An antibody Fv against a helix-turn-helix domain

The target is a helix-turn-helix domain-containing protein from Candidatus Ornithospirochaeta, possibly just one domain of it. The site is mostly helical, with lysines and arginines set among tyrosines.

Target sequence: MEERTTSLRHRIPTEKRQECLKLFEQGYGYKKTAQLAGLNTYTVREYKRRFAAGDNSWAYRGGITV

Starting Fv: VH: EVHLLESGGNLVQPGGSLRLSCAASGFTLSKYSTSWVRQAPGKGLEWVSGVDSNSGSKDYADAVKGRFTITRDNSKNTLYLQMNSLRAEDTAIYYCAKIDKIDGLYIMTSWGQGTLVTVSS VL: DIQMTQSPSSLSASVGDRVTITCQASQDIDSFLAWYQQKPGKAPELRIYDADTLHTGVPSRFSGSGSGTDFTFTISSLQPEDIATYYCQQELRKVRTFGPGTKVDIK

Backbone model:
Amino acid sequence: MEERTTSLRHRIPTEKRQECLKLFEQGYGYKKTAQLAGLNTYTVREYKRRFAAGDNSWAYRGGITV
Amino acid sequence: EVHLLESGGNLVQPGGSLRLSCAASGFTLSKYSTSWVRQAPGKGLEWVSGVDSNSGSKDYADAVKGRFTITRDNSKNTLYLQMNSLRAEDTAIYYCAKIDKIDGLYIMTSWGQGTLVTVSS
Amino acid sequence: DIQMTQSPSSLSASVGDRVTITCQASQDIDSFLAWYQQKPGKAPELRIYDADTLHTGVPSRFSGSGSGTDFTFTISSLQPEDIATYYCQQELRKVRTFGPGTKVDIK
Repeated sequence: MEERTTSLRHRIPTEKRQECLKLFEQGYGYKKTAQLAGLNTYTVREYKRRFAAGDNSWAYRGGITV
Repeated sequence: EVHLLESGGNLVQPGGSLRLSCAASGFTLSKYSTSWVRQAPGKGLEWVSGVDSNSGSKDYADAVKGRFTITRDNSKNTLYLQMNSLRAEDTAIYYCAKIDKIDGLYIMTSWGQGTLVTVSS
Repeated sequence: DIQMTQSPSSLSASVGDRVTITCQASQDIDSFLAWYQQKPGKAPELRIYDADTLHTGVPSRFSGSGSGTDFTFTISSLQPEDIATYYCQQELRKVRTFGPGTKVDIK
């Protein structure tokens, strides 16, 4: 099995992304969610924009598999 | 300096067609999302159409879907709005706006002064 | 589409007065809200984005607050140059929507 590194940027773990989804479903805004999940506010804001558009796929994409 | 100049507004009969232009200067049109927003006389602002800089995806308000087409000519640094099957309720000042990415948000920061479209018998 | 409402539709106040305008969204828009000022005969100008963040160069007498569905725009001390119509606008969705506007006049 090979895991691909797509950039020098740190990849956010799936567990953290799923935590954001859970908090959004509970009615939290992106600022409070970023605080609670310990994530960059810009990243969580983009997650919220996608969530509000009915796109939750960002919470489930994992690493690369062979 | 960012500047947007709309033109092409005119008097036209119902069912007619008109093409609006928005000449951009001070920025490269293809690098930024842009929108058309209209305002009927004495009324509020209504978003009409936009185009995304990255994907080229186009979106339209329901009231204009199928009648209006937004396009860009990057070689002329100009945004267009083709308006077909015009109706009296399309009478408005039409503004174009530049969308900046500020703090990860997509905000209409710069607006032109508008061009008047009148649809009347 | 997300519906936006504003209150009041118009108001008159004296120079130096505190002015408050409210905006409501038909569904949760988080803080994805901008406020625009449109002076008579002019194009709209951005004043506030992300519900509470002043755009560069905007006087500190302007402020915004709120999240979710209920938002407030405040002018702490009304000045003659603030005569305008003020619009809220949601930016959560690609198809953006504006409030109906609040006209602010000086007595």

All structures and binding effects here are computed, and none has been measured. Antibody residues carry H: or L: for the heavy or light chain and are numbered sequentially along each; target residues have no prefix. At the start, CDR-H3 lies against Y42 and R45, while the light-chain loops cover G29, Y30, K31, R45, K48, R49 and A52. Each step modifies the parent, the best design so far.

The first step substitutes D to E at position H:103 and E to T at L:91. H:D103 packs on Y42 and makes a backbone hydrogen bond to R45, while L:E91 has a salt bridge and a backbone hydrogen bond to R49. Predicted binding is essentially unchanged, and the parent stays. H:E103 keeps only the R45 bond and L:T91 has no steady contact, so the original interactions seem to add little at this stage.

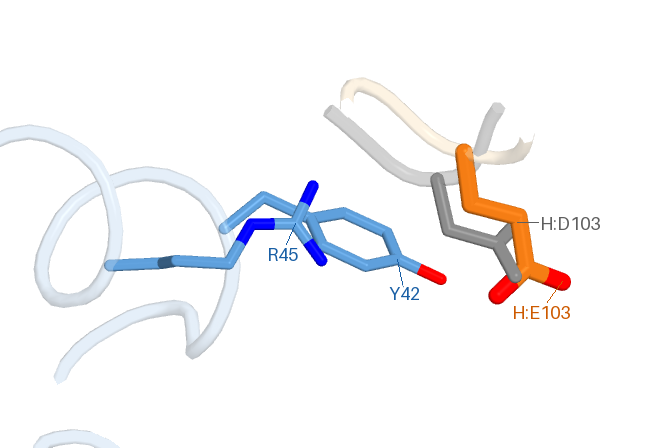
D to E at H:103 beside Y42 and R45, with the old side chain gray, the new one orange and target residues blue. Dashes in these pictures mark polar contacts in a single prediction; the text follows the consensus of the predictions, so the two can differ.

Next come M to F at H:108, which has no steady target contact, and E to D at L:91, the partner of R49. Computed binding goes up, and both are carried forward. H:F108 also stays off the target, and L:D91 keeps the backbone bond without the salt bridge. The contacts do not explain the gain.

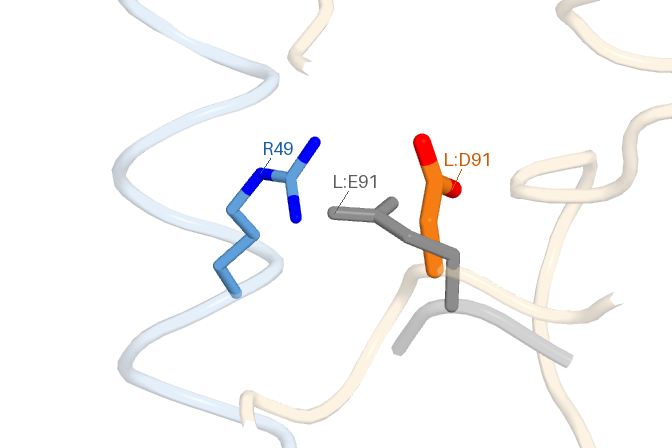
E to D at L:91, with R49.

Step three makes F to E at L:32 and D to Q at L:91. L:F32 packs among Y30, R45, K48 and R49, and L:D91 bonds to R49. The result is a large predicted loss, with no reliable placement of the Fv. Glutamate might seem suited to such basic neighbours, but their long aliphatic stems may prefer a flat ring. The lost charge at L:91 could also contribute.

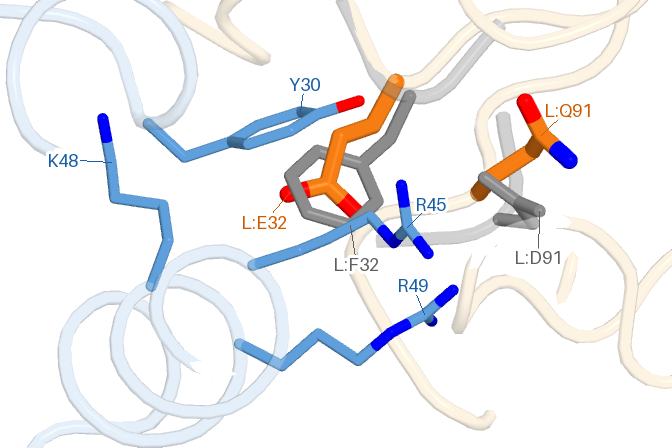
F to E at L:32 and D to Q at L:91, overlaid on the parent's pose, with Y30, R45, K48 and R49.

Step four changes only D to Y at L:91, the residue hydrogen-bonded to R49. Predicted binding is reduced. The tyrosine finds no steady partner and L:F32 loses its packing on K48, although L:D28 gains a salt bridge there. A bulky neutral ring probably fits less well than a short acid.

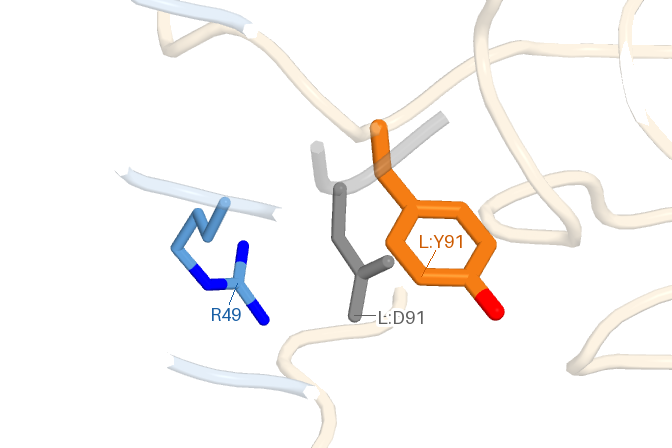
D to Y at L:91 near R49.

In step five, D to Y at H:103 accompanies F to S at L:32. The aspartate has its backbone bond to R45, and the phenylalanine sits between Y30 and the basic side chains. Computed binding drops sharply, and the complex cannot be modelled with confidence. Serine would leave most of the ring's space empty, though the heavy-chain substitution may share responsibility.

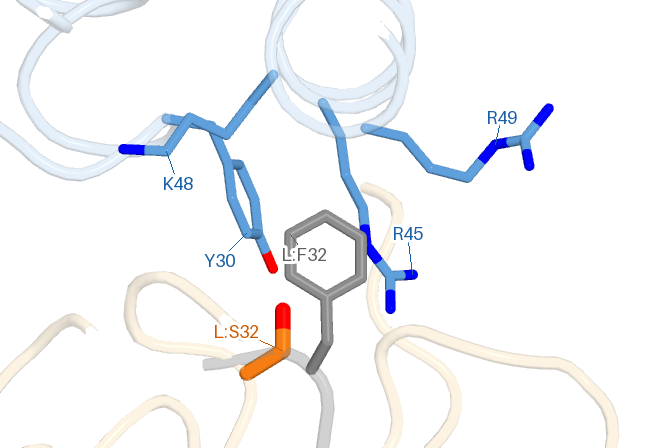
F to S at L:32, with Y30, R45, K48 and R49.

Step six is R to W at L:96, where the arginine makes no lasting target contact. Predicted binding stays about level, and the substitution is not kept. The tryptophan just grazes R49, and L:R93 now packs on A52, apparently too little to matter.

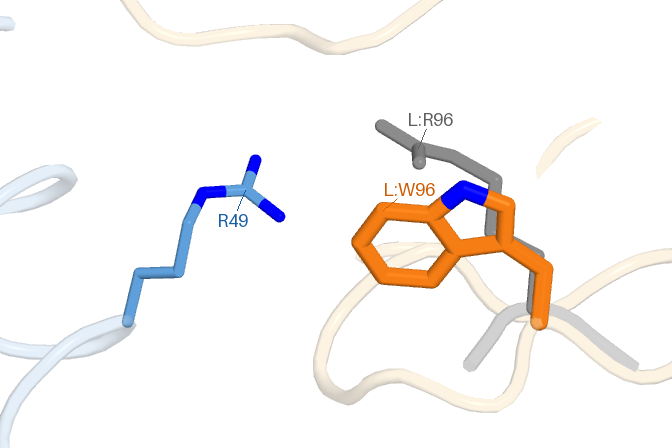
R to W at L:96 near R49, with the parent overlaid on the new pose.

Step seven pairs G to R at H:104, which lightly touches Y42 and R45, with F to Y at L:32, the ring against Y30, R45, K48 and R49. A large predicted loss follows, without a dependable pose. Arginine brings bulk and positive charge close to R45, and the tyrosine hydroxyl may lack room. Either could be the cause.

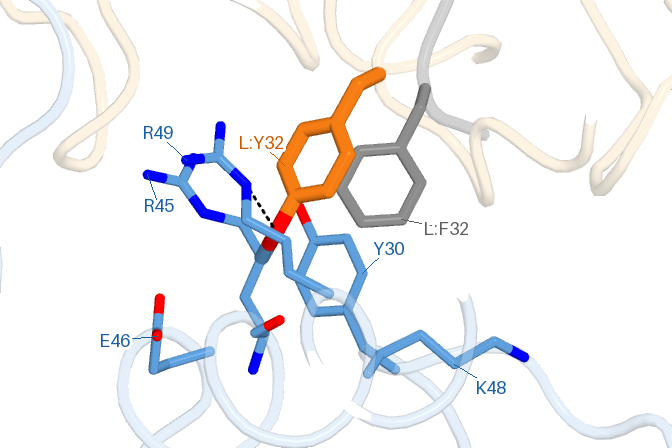
F to Y at L:32 among Y30, R45, E46, K48 and R49.

The eighth step makes S to D at L:31, which brushes Y30 and K31, and D to T at L:91, bonded to R49. Predicted binding is greatly reduced, and the binding mode becomes uncertain. Threonine was tolerated at L:91 in step one, though in place of glutamate and in another background. Losing the aspartate may cost more, or a new acid next to L:D30 may be unfavorable.

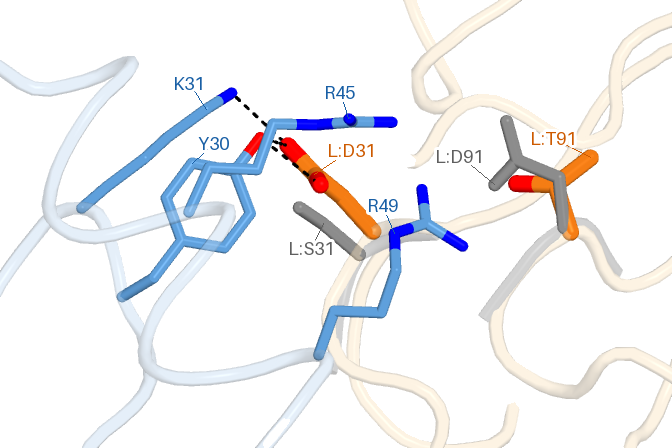
D to T at L:91 and S to D at L:31, with Y30, K31, R45 and R49.

Step nine combines L to T at H:105 with D to Y at L:50. The leucine packs on R45, and the aspartate hydrogen-bonds to Y30 and pairs with K31. Computed binding falls steeply, leaving no trustworthy pose. Shrinking a packing side chain while removing a complementary charge plausibly takes away too much support.

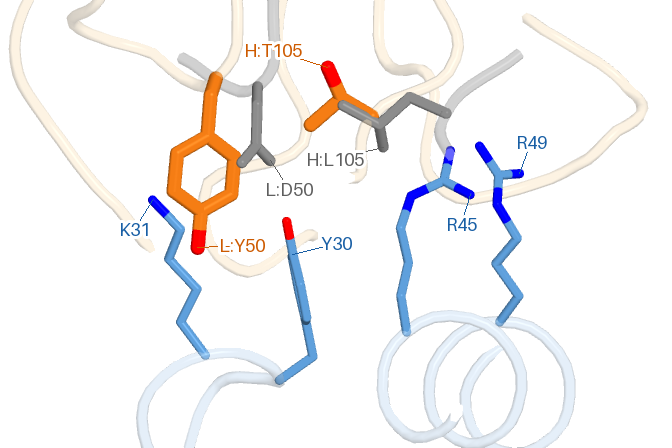
D to Y at L:50 and L to T at H:105, with Y30, K31, R45 and R49.

Step ten brings D to Y at L:52, which forms a salt bridge with K31, and R to Y at L:93, which bonds to the backbone of A52. There is no appreciable predicted change, so the parent stands. L:Y52 packs on K31 and hydrogen-bonds to it, while L:Y93 packs on A52. The new contacts seem a fair exchange for the old.

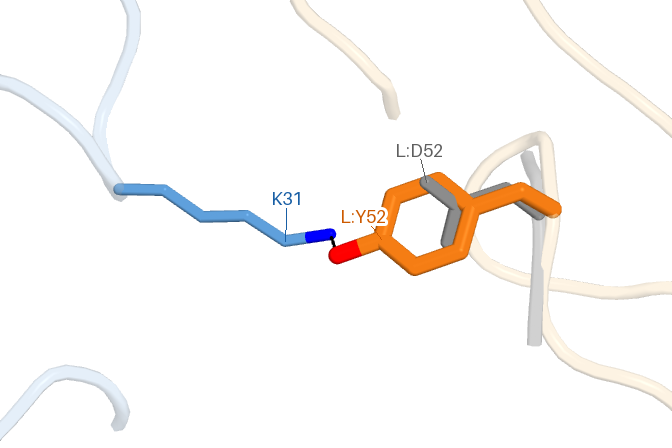
D to Y at L:52 beside K31.

Step eleven joins N to D at H:54 with R to W at L:96, neither original residue having a steady target contact. This gives a large predicted gain and a new parent. The replacements also stay off the target, but the interface rearranges. L:D91 gains a salt bridge with R45, L:D50 trades its K31 salt bridge for a backbone hydrogen bond to that residue, and H:D103 loses its R45 bond. Since the tryptophan alone did little, the gain presumably needs H:D54, by itself or in combination. A more negative Fv may suit this basic site.

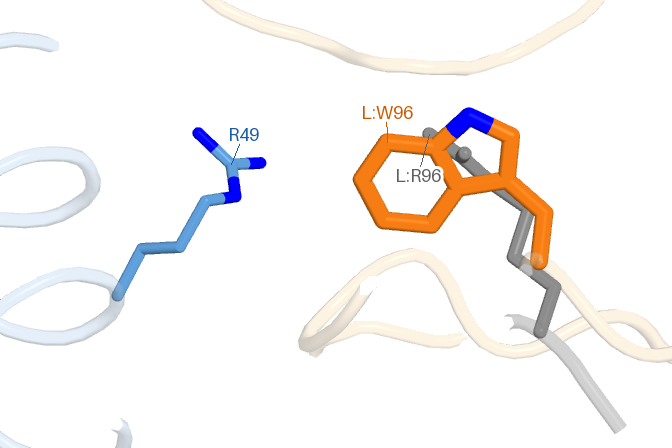
R to W at L:96, with R49.

Step twelve makes F to Y at L:32 and D to N at L:50. The ring has its usual neighbours, and L:D50 now bonds to Y30 and K31 and pairs with R45. Computed binding goes down a long way, and no pose is convincing. Both substitutions look conservative, but one adds a hydroxyl in close quarters and the other removes the charge facing R45.

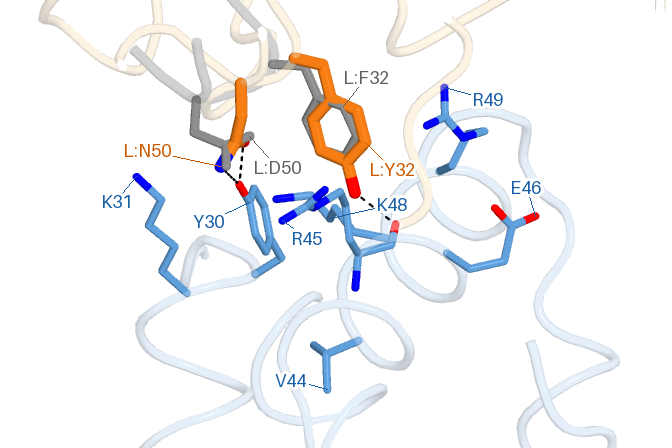
F to Y at L:32 and D to N at L:50, with nearby residues including Y30, K31, R45 and R49.

Step thirteen substitutes D to E at H:103 and D to T at L:91. By now H:D103 hardly reaches Y42, whereas L:D91 forms salt bridges with R45 and R49 and retains its backbone bond. Predicted binding is much reduced. H:E103 packs and hydrogen-bonds with Y42 and makes a salt bridge and backbone bond with R45, but L:T91 has no steady contact and L:D50 loses its K31 bond. The same replacements were neutral in step one, so L:91 likely matters more once it holds an aspartate engaging the arginines.

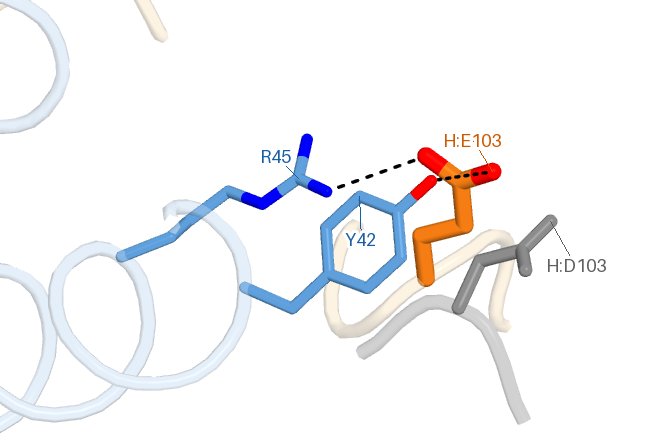
D to E at H:103, with Y42 and R45.

Step fourteen is I to S at H:99, a CDR-H3 residue without steady target contact. Predicted binding is improved, and the serine is kept. It makes no steady contact either, but L:S31 now packs on K31 and L:L92 gains a backbone bond to R49. The smaller side chain may let the loops settle closer.

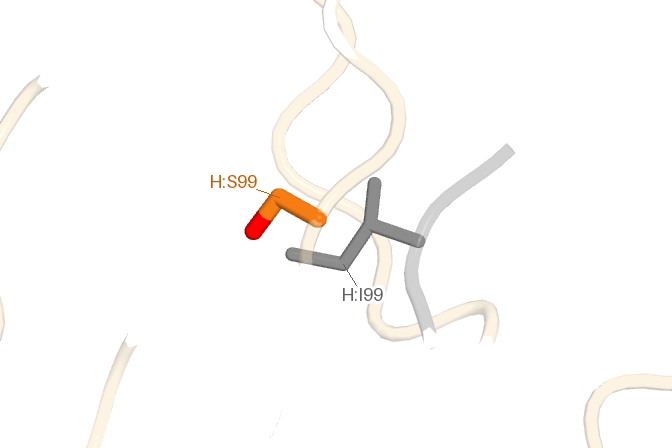
I to S at H:99, with no target residue close enough to draw.

Step fifteen makes S to Q at L:31, which packs on Y30 and K31, and V to P at L:95, which has no steady contact. Computed binding goes up, and both enter the parent. L:Q31 keeps the packing and adds a backbone hydrogen bond to Y30. L:D50 now packs on Y42, while H:L105 leaves R45. The proline stays off the target but may stiffen CDR-L3, so the credit cannot be divided.

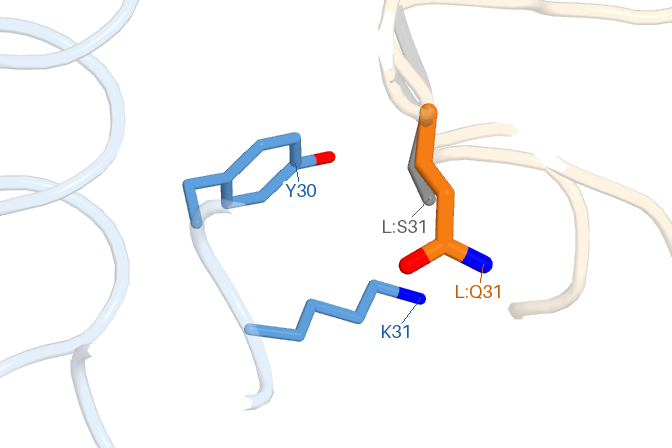
S to Q at L:31 beside Y30 and K31.

Step sixteen pairs I to F at H:102, which packs on Y42, with L to T at L:92, which packs on R49 and A52 and makes a backbone bond to R49. The outcome is a large predicted loss. H:F102 loses its contact, L:T92 keeps only the backbone bond, and L:D50 comes away from Y42. Renewed contacts of H:L105 with R45 and L:D91 with R49 do not compensate, suggesting that the lost packing matters more.

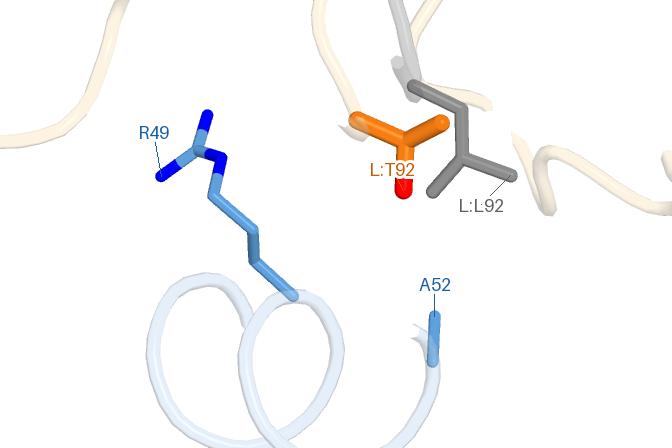
L to T at L:92, with R49 and A52.

The best design comes from step fifteen, with a confidently modelled interface and a large predicted gain over the start. It carries H:D54, H:S99, H:F108, L:Q31, L:D91, L:P95 and L:W96.

Final Fv: VH: EVHLLESGGNLVQPGGSLRLSCAASGFTLSKYSTSWVRQAPGKGLEWVSGVDSDSGSKDYADAVKGRFTITRDNSKNTLYLQMNSLRAEDTAIYYCAKSDKIDGLYIFTSWGQGTLVTVSS VL: DIQMTQSPSSLSASVGDRVTITCQASQDIDQFLAWYQQKPGKAPELRIYDADTLHTGVPSRFSGSGSGTDFTFTISSLQPEDIATYYCQQDLRKPWTFGPGTKVDIK

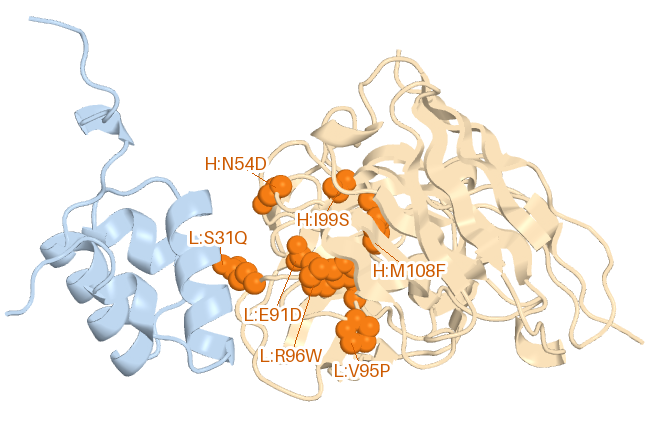
The final complex, with the target pale blue, the Fv pale orange and the substituted side chains as orange spheres.

For this target, the predictions favor a phenylalanine at L:32 among Y30, R45, K48 and R49, surrounded by short acids: L:D30 facing K48, and L:D50 and L:D91 facing R45. At L:52, either aspartate or tyrosine appears to serve K31. They also favor aliphatic packing, with H:I102 and H:L105 on Y42 and L:L92 on R49 and A52. L:Q31 lies against Y30 and K31, H:Y106 packs on R49, and the backbone of H:G104 bonds to R45 and R49. Away from the contacts, a small residue at H:99 and probably an acid at H:54 help.

The predictions argue against replacing L:F32, neutralizing L:D50 or L:D91, putting arginine at H:104, and reshaping the aliphatic contacts. Apart from tyrosine at L:91, these warnings rest on paired substitutions, so each position's share remains uncertain.